Q: The target is a MarR family transcriptional regulator.

Its sequence is: MAKKISSTEFQALAELRYRIRLFLREGDAAARLAGLEPQQYLMLLAIRGLAPETPPKIQIFANRLALKHHSAVELVDRLEQRGYVKRTRSREDRREVLVSLLPRGEKLLERVVQQRIGELRASGRELVHAIEPLLRDVRTRNDGGRDKAVSSGQRVRSRSEKSNLPPR

The starting minibinder is: SPLRAAARAAIRFLEEQQKKHPLDEEQQREARRRIRELRERAADGDDDDDDDLLEALFSIMAFFIERYPGNYLEFLEALERALERA

This is the structural model for those sequences.
């Protein structure tokens, strides 16, 4: 027969959705208070957080933000007009545009990120605790045993939840 | 400015929260110090100091989430409403 979903699993999934919504909402608010649209903040963060061996091509950022290339170009245009980023052409392929932060953009991003990290330090354990019951084997409610973490390290769901967020 | 409106909303919300759920005397003094700093920067008409204003606002937000985590979403909503109206 079909596997039964426990009351604990329903509660954990509901809590996880709530905590993810709070986390995203807090990020949007921090960006807006800093004078950034949320997409602008996410672009700055993606540029700064790029692994050093990866060339900072606009298409990479378009993919990470789930934007068409043209939309990513427009976003970079607005950030460049505000003095937050600059663009250069790749030496390997002159058709490719590379993007890097300017000091003004890095300073603003750092203030927002400090706030974001502070919010995670204050309440990030709640998000972690919401995920944990969903990642391991279901324990029977009648046993006094403890939860066992499965250390295989797979990530299974976060991108689909983000793509479905309302435009707020 | 929109940031100044958000700062004033943050002050009002924190003051109201303290009346409903008072903090101990030491934390009340810390709250008053941060409110005073934010109020002073919000009253300044010089837009060139927006970095300092944002830093002071983020300081109050950090104070708030640590002491009133259950109301943080409502707090953020008040700030966002003020930001949009300005």
């Amino acid at each position: 027969m079909a596997k039964k979903i426990s009351s604990t699993e329903f509660q954990a999934l509901a809590e996880l959705r709530y905590r993810i919504r709070l986390f995203l909402r807090e990020g949007d608010a921090a960006a807006r208070l800093a004078g950034l649209e949320p997409q602008q903040y996410l672009m700055l963060l993606a540029i700064r957080g790029l692994a050093p061996e990866t060339p900072p091509k606009i298409q990479i950022f378009a993919n990470r933000l789930a934007l068409k290339h043209h939309s990513a170009v427009e976003l970079v245009d607005r950030l460049e007009q505000r003095g937050y980023v600059k663009r250069t052409r790749s030496r390997e392929d002159r058709r490719e545009v590379l993007v890097s932060l300017l000091p003004r953009g890095e300073k603003l991003l750092e203030r927002v990120v400090q706030q974001r990290i502070g919010e995670l330090r204050a309440s990030g354990r709640e998000l972690v605790h919401a995920i944990e019951p969903l990642l391991r084997d279901v324990r029977t409610r009648n046993d006094g045993g403890r939860d066992k973490a499965v250390s295989s390290g797979q990530r299974v769901r976060s991108r689909s939840e983000k793509s479905n967020l309302p435009p707020r | 400015s929109p940031l100044r409106a958000a700062a004033r909303a943050a002050i009002r919300f924190l003051e109201e929260q303290q009346k409903k759920h008072p903090l101990d005397e030491e934390q009340q003094r810390e709250a008053r110090r941060r409110i005073r700093e934010l109020r002073e920067r919000a009253a300044d008409g010089d837009d060139d100091d927006d970095d300092d204003l944002l830093e002071a606002l983020f300081s109050i937000m950090a104070f708030f989430i640590e002491r009133y985590p259950g109301n943080y979403l409502e707090f953020l909503e008040a700030l966002e409403r003020a930001l949009e109206r300005a």

All structures and binding outcomes here are computed predictions, not measurements.

With R4K and I65F, would the binder be expected to hold the target more firmly?

A: No, far less firmly, and no reliable binding pose emerges. The binder's Arg4, in helix 1, has no steady target contact, while its Ile65, in helix 3, rests against the target's Glu119 and Ala122. An aromatic ring may fit there less well than isoleucine, although this design alone cannot separate the mutations. The starting sequence remains the incumbent.

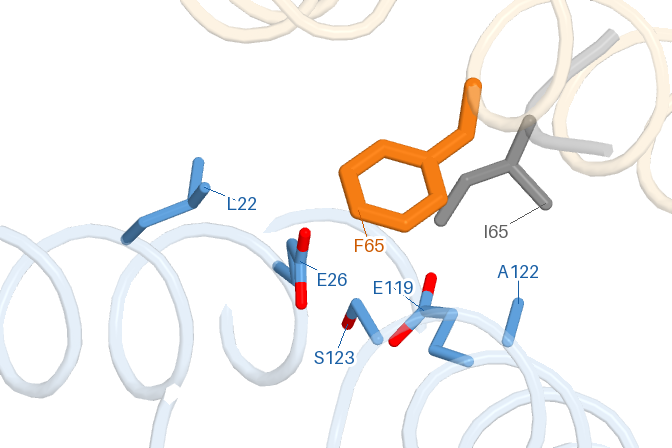
I65F is shown with the old side chain in gray, the new one in orange, and target residues including Glu119 and Ala122 in blue. Dashes in these pictures mark polar contacts in a single prediction; the text counts only contacts that most of the models share.

Q: Is the version with L3K and Y72H a better binder than the incumbent?

A: No, it is predicted to be much poorer, and its placement is uncertain. The binder's Leu3 only grazes target Leu33, but its Tyr72, in helix 4, lies against the target's Glu26 and Glu119 and hydrogen-bonds to Gln115 and Glu119. Histidine is shorter and may not span those partners, though L3K could also contribute.

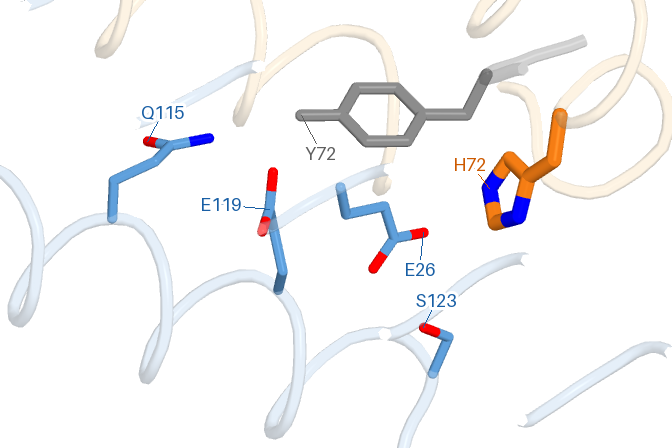
Y72H is laid onto the incumbent's pose beside target Glu26, Gln115 and Glu119.

Q: What is the net effect on binding of L54R with L76S?

A: A large predicted loss, with no dependable pose. In the incumbent, Leu54 in helix 3 touches target Leu33 and Ala34, and Leu76 in helix 4 touches target Glu26 and Ala29. Putting a charge and a small polar group against this mostly nonpolar stretch probably spoils the packing.

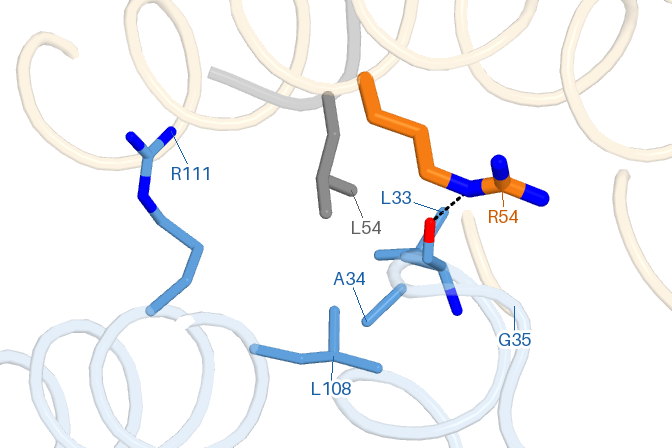
L54R appears near target Leu33, Ala34 and Arg111.

Q: How would you classify L54F with L76M: enhancing, neutral or detrimental?

A: Strongly detrimental to predicted affinity. The same two binder leucines now become other hydrophobic residues, yet no convincing complex forms. This suggests that at least one of these positions depends on leucine's shape as well as its nonpolar character.

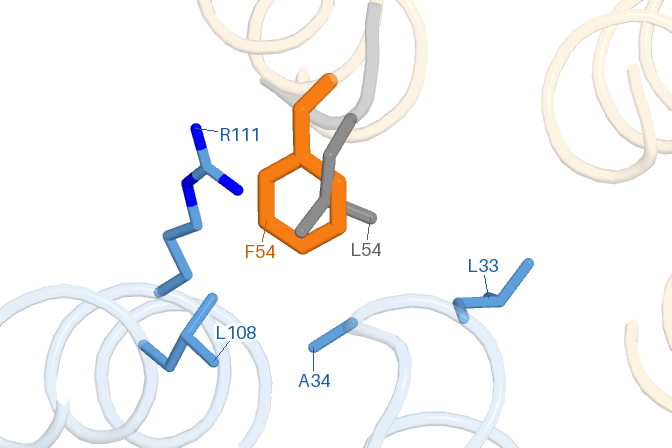
L54F is drawn with target Leu33, Ala34, Leu108 and Arg111.

Q: Would L57V with E77D give a firmer hold?

A: No, the modelled hold is weaker. In binder helix 3, Val57 sits against target Leu33, which Leu57 only brushes. In helix 4, Asp77 keeps the salt bridge that Glu77 makes with target Arg25. Both side chains are shorter, but the contacts do not explain the decline.

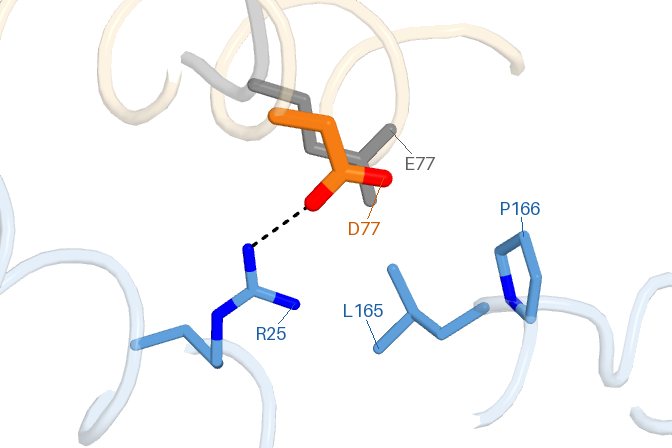
E77D is shown with target Arg25, Leu165 and Pro166.

Q: Does A62L make a better binder than the incumbent?

A: No, a much poorer one in the prediction. The binder's Ala62, in helix 3, has no stable contact with the target, and with leucine there the binder cannot be placed reliably. The added bulk may disturb this particular arrangement of the interface, but no lost contact at that position accounts for it.

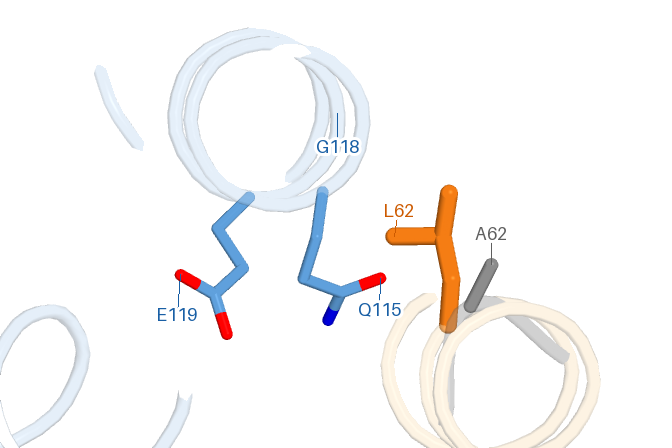
A62L is overlaid on the incumbent's pose near target Gln115, Gly118 and Glu119.

Q: What is the net result of F58Y with L79I?

A: A net loss in computed binding. The binder's Phe58, in helix 3, nestles against target Leu33, Arg111 and Gln115. Tyrosine keeps those contacts, adds target Ala30 and hydrogen-bonds to its backbone. In binder helix 4, Ile79 meets target Leu33 as Leu79 does. The contacts leave the loss unexplained, and show that an extra hydrogen bond need not improve a design.

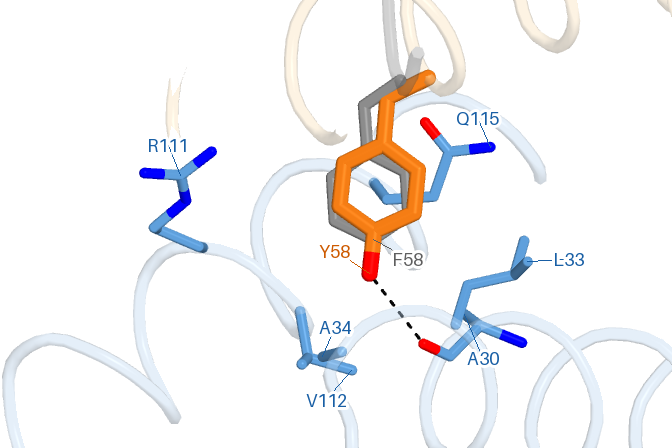
F58Y appears among target Ala30, Leu33, Arg111 and Gln115.

Q: Is M61G enhancing, neutral or detrimental?

A: Severely detrimental to expected affinity, leaving the binding mode unresolved. The binder's Met61 reaches from helix 3 to target Leu33 and Gln115. Glycine has no side chain to fill that space and also tends to destabilize helices, so either effect could be responsible.

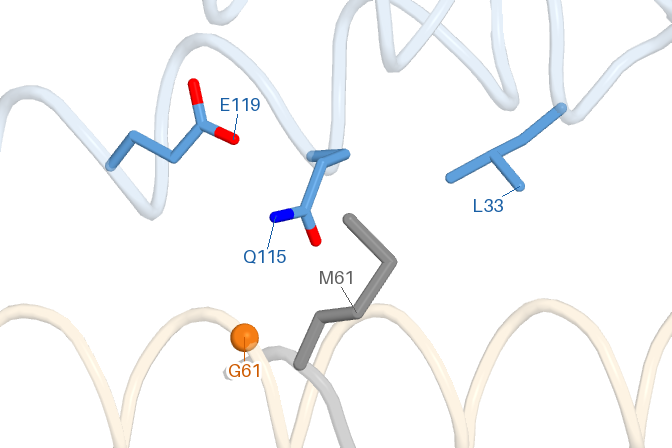
M61G is shown beside target Leu33, Gln115 and Glu119.

Q: If the binder carried L54F, L79A and E80K, would it hold on more firmly?

A: No, it is predicted to hold far less firmly, with no trustworthy pose. The incumbent's Leu54 and Leu79 both touch target Leu33, while its Glu80, in helix 4, forms salt bridges with target Arg25 and Arg32. Lysine would bring a positive charge toward those arginines, alanine removes nonpolar surface, and phenylalanine adds bulk. Any of the three could hurt.

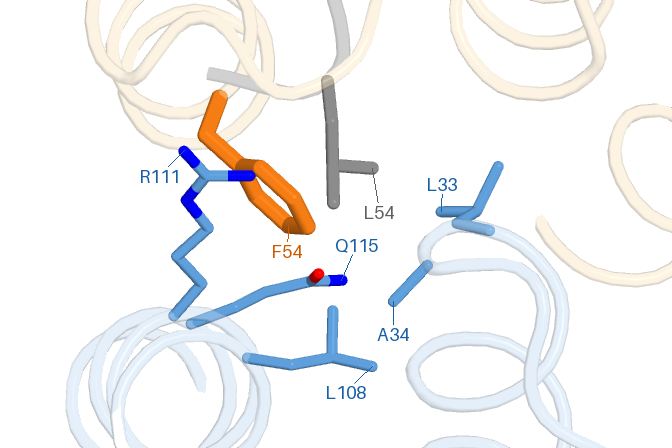
L54F is drawn near target Leu33, Ala34, Arg111 and Gln115.

Q: Is the F58L version better than the incumbent?

A: No, its modelled binding is much poorer, and its position on the target is unclear. Leucine is still hydrophobic, but probably cannot fill the space that the binder's Phe58 occupies between target Leu33, Arg111 and Gln115. The milder setback of the design containing F58Y fits a preference for an aromatic ring here.

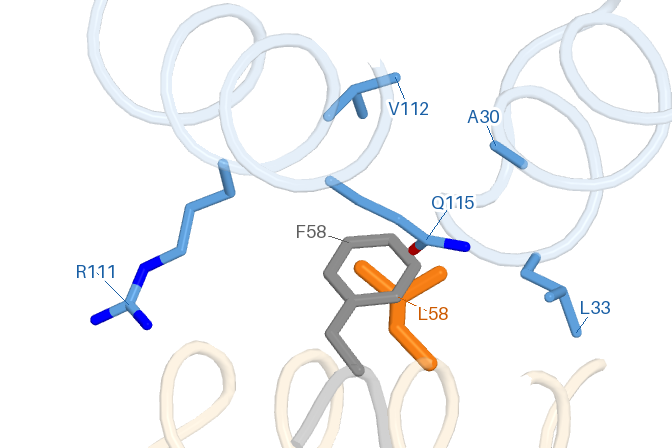
F58L appears with target Leu33, Arg111, Val112 and Gln115.

Q: What net effect does R4K have by itself?

A: A net gain in predicted binding, so this design becomes the incumbent. Neither arginine nor lysine at this helix 1 position contacts the target steadily, and the binder's Leu54 loses its contact with target Leu33, so the contacts do not explain the gain. The result does point to I65F as the damaging mutation in the earlier pair.

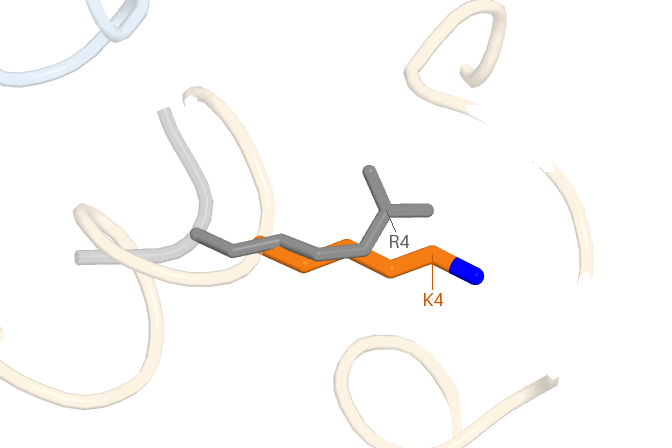
R4K is shown with the old binder laid onto the new pose and no target residue close enough to draw.

Q: Does E80M enhance affinity, leave it alone or harm it?

A: It greatly harms predicted affinity, and no clear docking arrangement remains. The incumbent's Glu80 pairs with target Arg25 and Arg32, although it also lies near the like-charged target Asp28. Methionine would remove both the attraction and the repulsion, so the salt bridges seem to matter more in this setting.

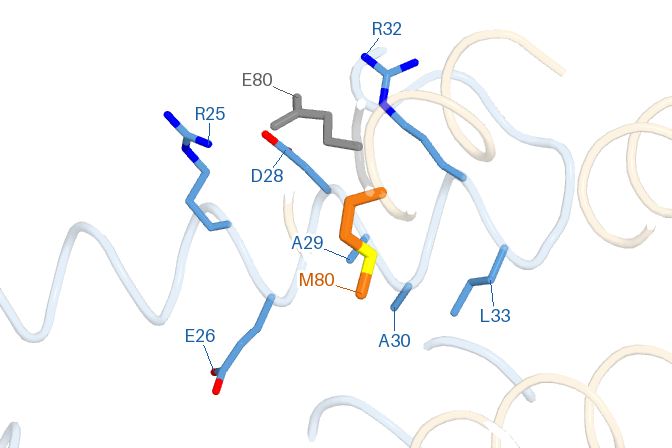
E80M is laid onto the incumbent's pose near target Arg25, Asp28 and Arg32.

Q: Would the binder grip more firmly with L83M?

A: No, the computed grip is weaker. The binder's Leu83, late in helix 4, touches target Arg32 and Leu33, whereas methionine keeps only Leu33. The pose also shifts: binder Leu54, Leu57 and Ile65 gain contacts, while Pro2, Leu3 and Ala6 in helix 1 lose some. The cost may come from the missing Arg32 contact or from that rearrangement.

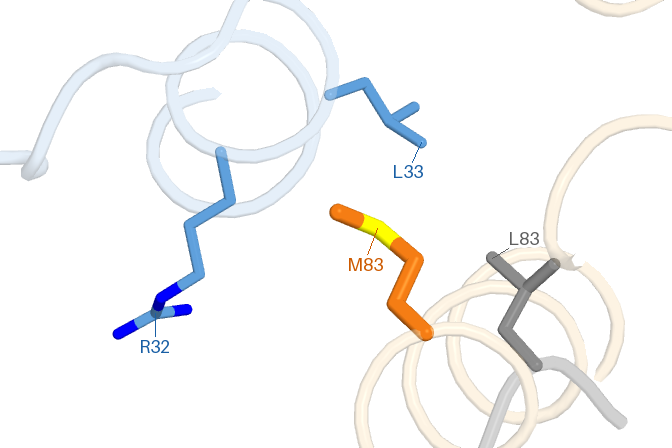
L83M is shown by target Arg32 and Leu33, with the old binder laid onto the new pose.

Q: Is the design with P2W and L79I the better binder?

A: No, it is predicted to be far poorer, with no credible pose. The incumbent's Pro2, at the start of helix 1, lies against target Gly35 and Arg82, while its Leu79 only skims target Ala29 and Leu33. Tryptophan may be too bulky, and isoleucine suits helices less well than leucine. Both designs containing L79I fall behind, but neither isolates it.

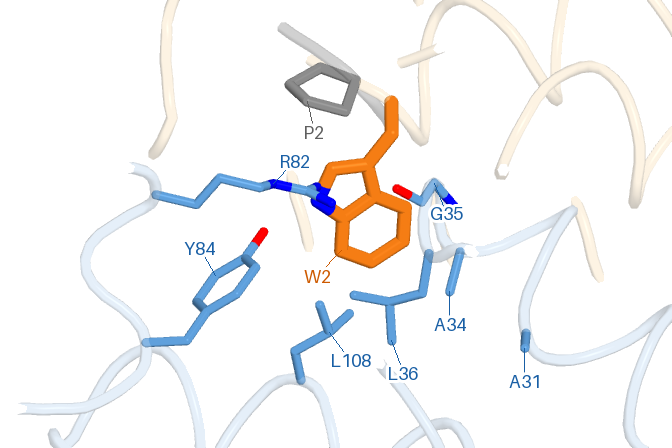
P2W is overlaid on the incumbent's pose near target Gly35, Arg82 and Tyr84.

Q: On balance, what do E55D and L83R do to binding?

A: They give a predicted gain, and both join R4K in the new incumbent. In binder helix 3, Asp55 forms a salt bridge with target Arg111, where Glu55 in the R4K design has no steady contact. The binder's Arg83 still touches target Leu33 and replaces leucine's packing against target Arg32 with a hydrogen bond to its backbone, an interaction open to arginine despite the like charges.

The pose moves too, bringing binder Phe58 against target Ala34 and Arg111 and adding a backbone hydrogen bond between binder Met61 and target Gln115. The new polar contacts plausibly help, but neither mutation can take sole credit.

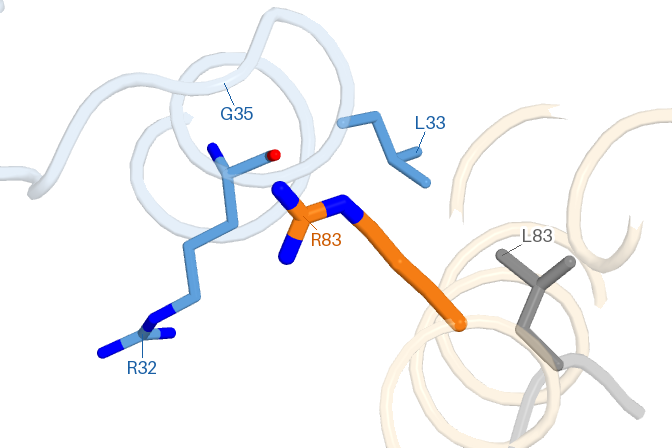
L83R appears with target Arg32, Leu33 and Gly35, with the old binder laid onto the new pose.

Q: How does K19R with D51G rate: enhancing, neutral or detrimental?

A: Detrimental to modelled affinity. Binder position 19, in helix 1, has no steady target contact with either residue. In helix 3, Asp51 makes a salt bridge with target Lys107, while Gly51 merely grazes target Arg111. The binder shifts, gaining contacts through Leu54, Asp55 and Leu57 but losing backbone hydrogen bonds to target Gln115. Losing the charge pair and loosening the helix are plausible causes, though K19R may play a part.

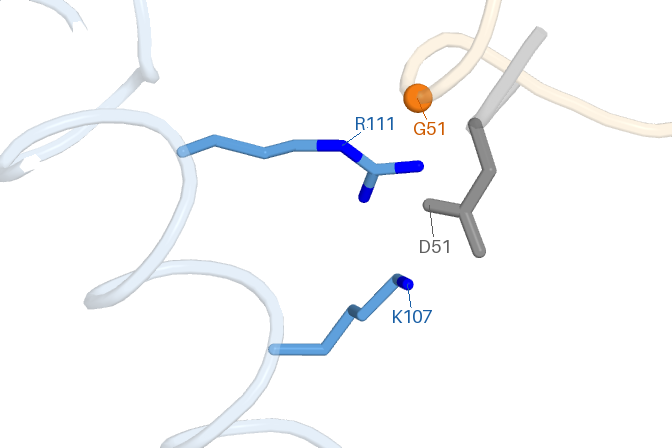
D51G is drawn beside target Lys107 and Arg111.

Q: With L3R, A62L and L73M, would the binder hold more firmly?

A: Yes, more firmly in the prediction, and all three are carried forward. The binder's Arg3 hydrogen-bonds to the backbone of target Leu33 and Ala34, where Leu3 hardly makes contact. Its Leu62 trades alanine's backbone hydrogen bond to target Gln115 for packing against Gln115, Gly118 and Glu119. Its Met73, in helix 4, keeps leucine's contacts with target Leu22 and Arg25.

As the pose shifts, binder Asp51 pairs with target Arg111 and binder Leu54 regains target Leu33, while binder Met61 loses target Gln115. A62L alone is very damaging in the starting design, so the other mutations, new or inherited, may allow a pose that accommodates it. Their separate contributions are unknown.

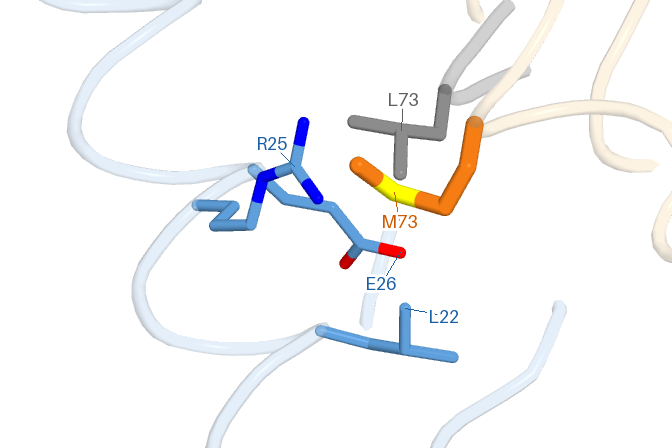
L73M is shown near target Leu22, Arg25 and Glu26.

Q: Which design comes out best overall?

A: The one carrying L3R, R4K, E55D, A62L, L73M and L83R. It is predicted to bind far better than the start, and its interface is modelled with confidence.

Its sequence is: SPRKAAARAAIRFLEEQQKKHPLDEEQQREARRRIRELRERAADGDDDDDDDLLDALFSIMLFFIERYPGNYMEFLEALERARERA

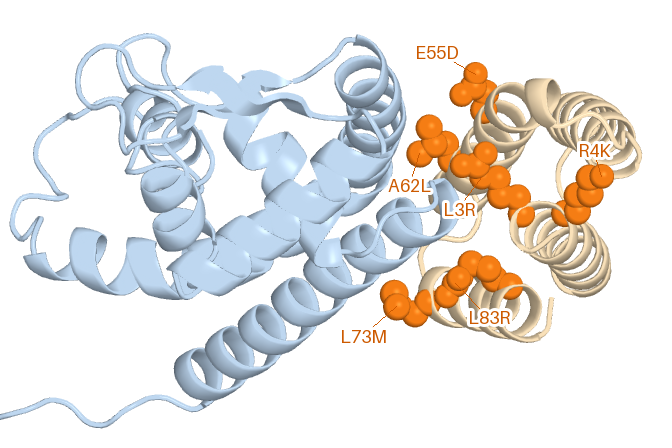
The whole final complex is shown with the target in pale blue, the binder in pale orange and the side chains that differ from the start as orange spheres.

Q: What does this target want from a binder?

A: The predictions favor a nonpolar face on binder helices 3 and 4. Binder Leu54, Leu57 and Met61 gather around target Leu33, and the aromatic Phe58 fits against target Ala30, Arg111 and Gln115. Binder Leu62 and Ile65 cover the target stretch from Gln115 to Ala122, while binder Met73 and Leu76 cover that from Leu22 to Ala29. The binder's Tyr72 spans both stretches and hydrogen-bonds to target Glu119.

Around that face, they favor acidic binder residues opposite the target's arginines: Asp51 and Asp55 at Arg111, and Glu77 at Arg25. Binder Glu80 also looks worth keeping, given the cost of replacing it, although its salt bridges do not appear in the final interface. Arginines are accommodated near the binder's ends, with Arg3 bonding to the target backbone and Arg83 lying against target Arg32 despite the shared charge.

The predictions argue against glycine in helix 3, losing the ring at binder position 58, adding one at 65, or replacing Leu54 and Leu76 together, even with other hydrophobic residues. They also favor judging each mutation in context, since leucine at binder position 62 is harmful alone yet belongs to the best design.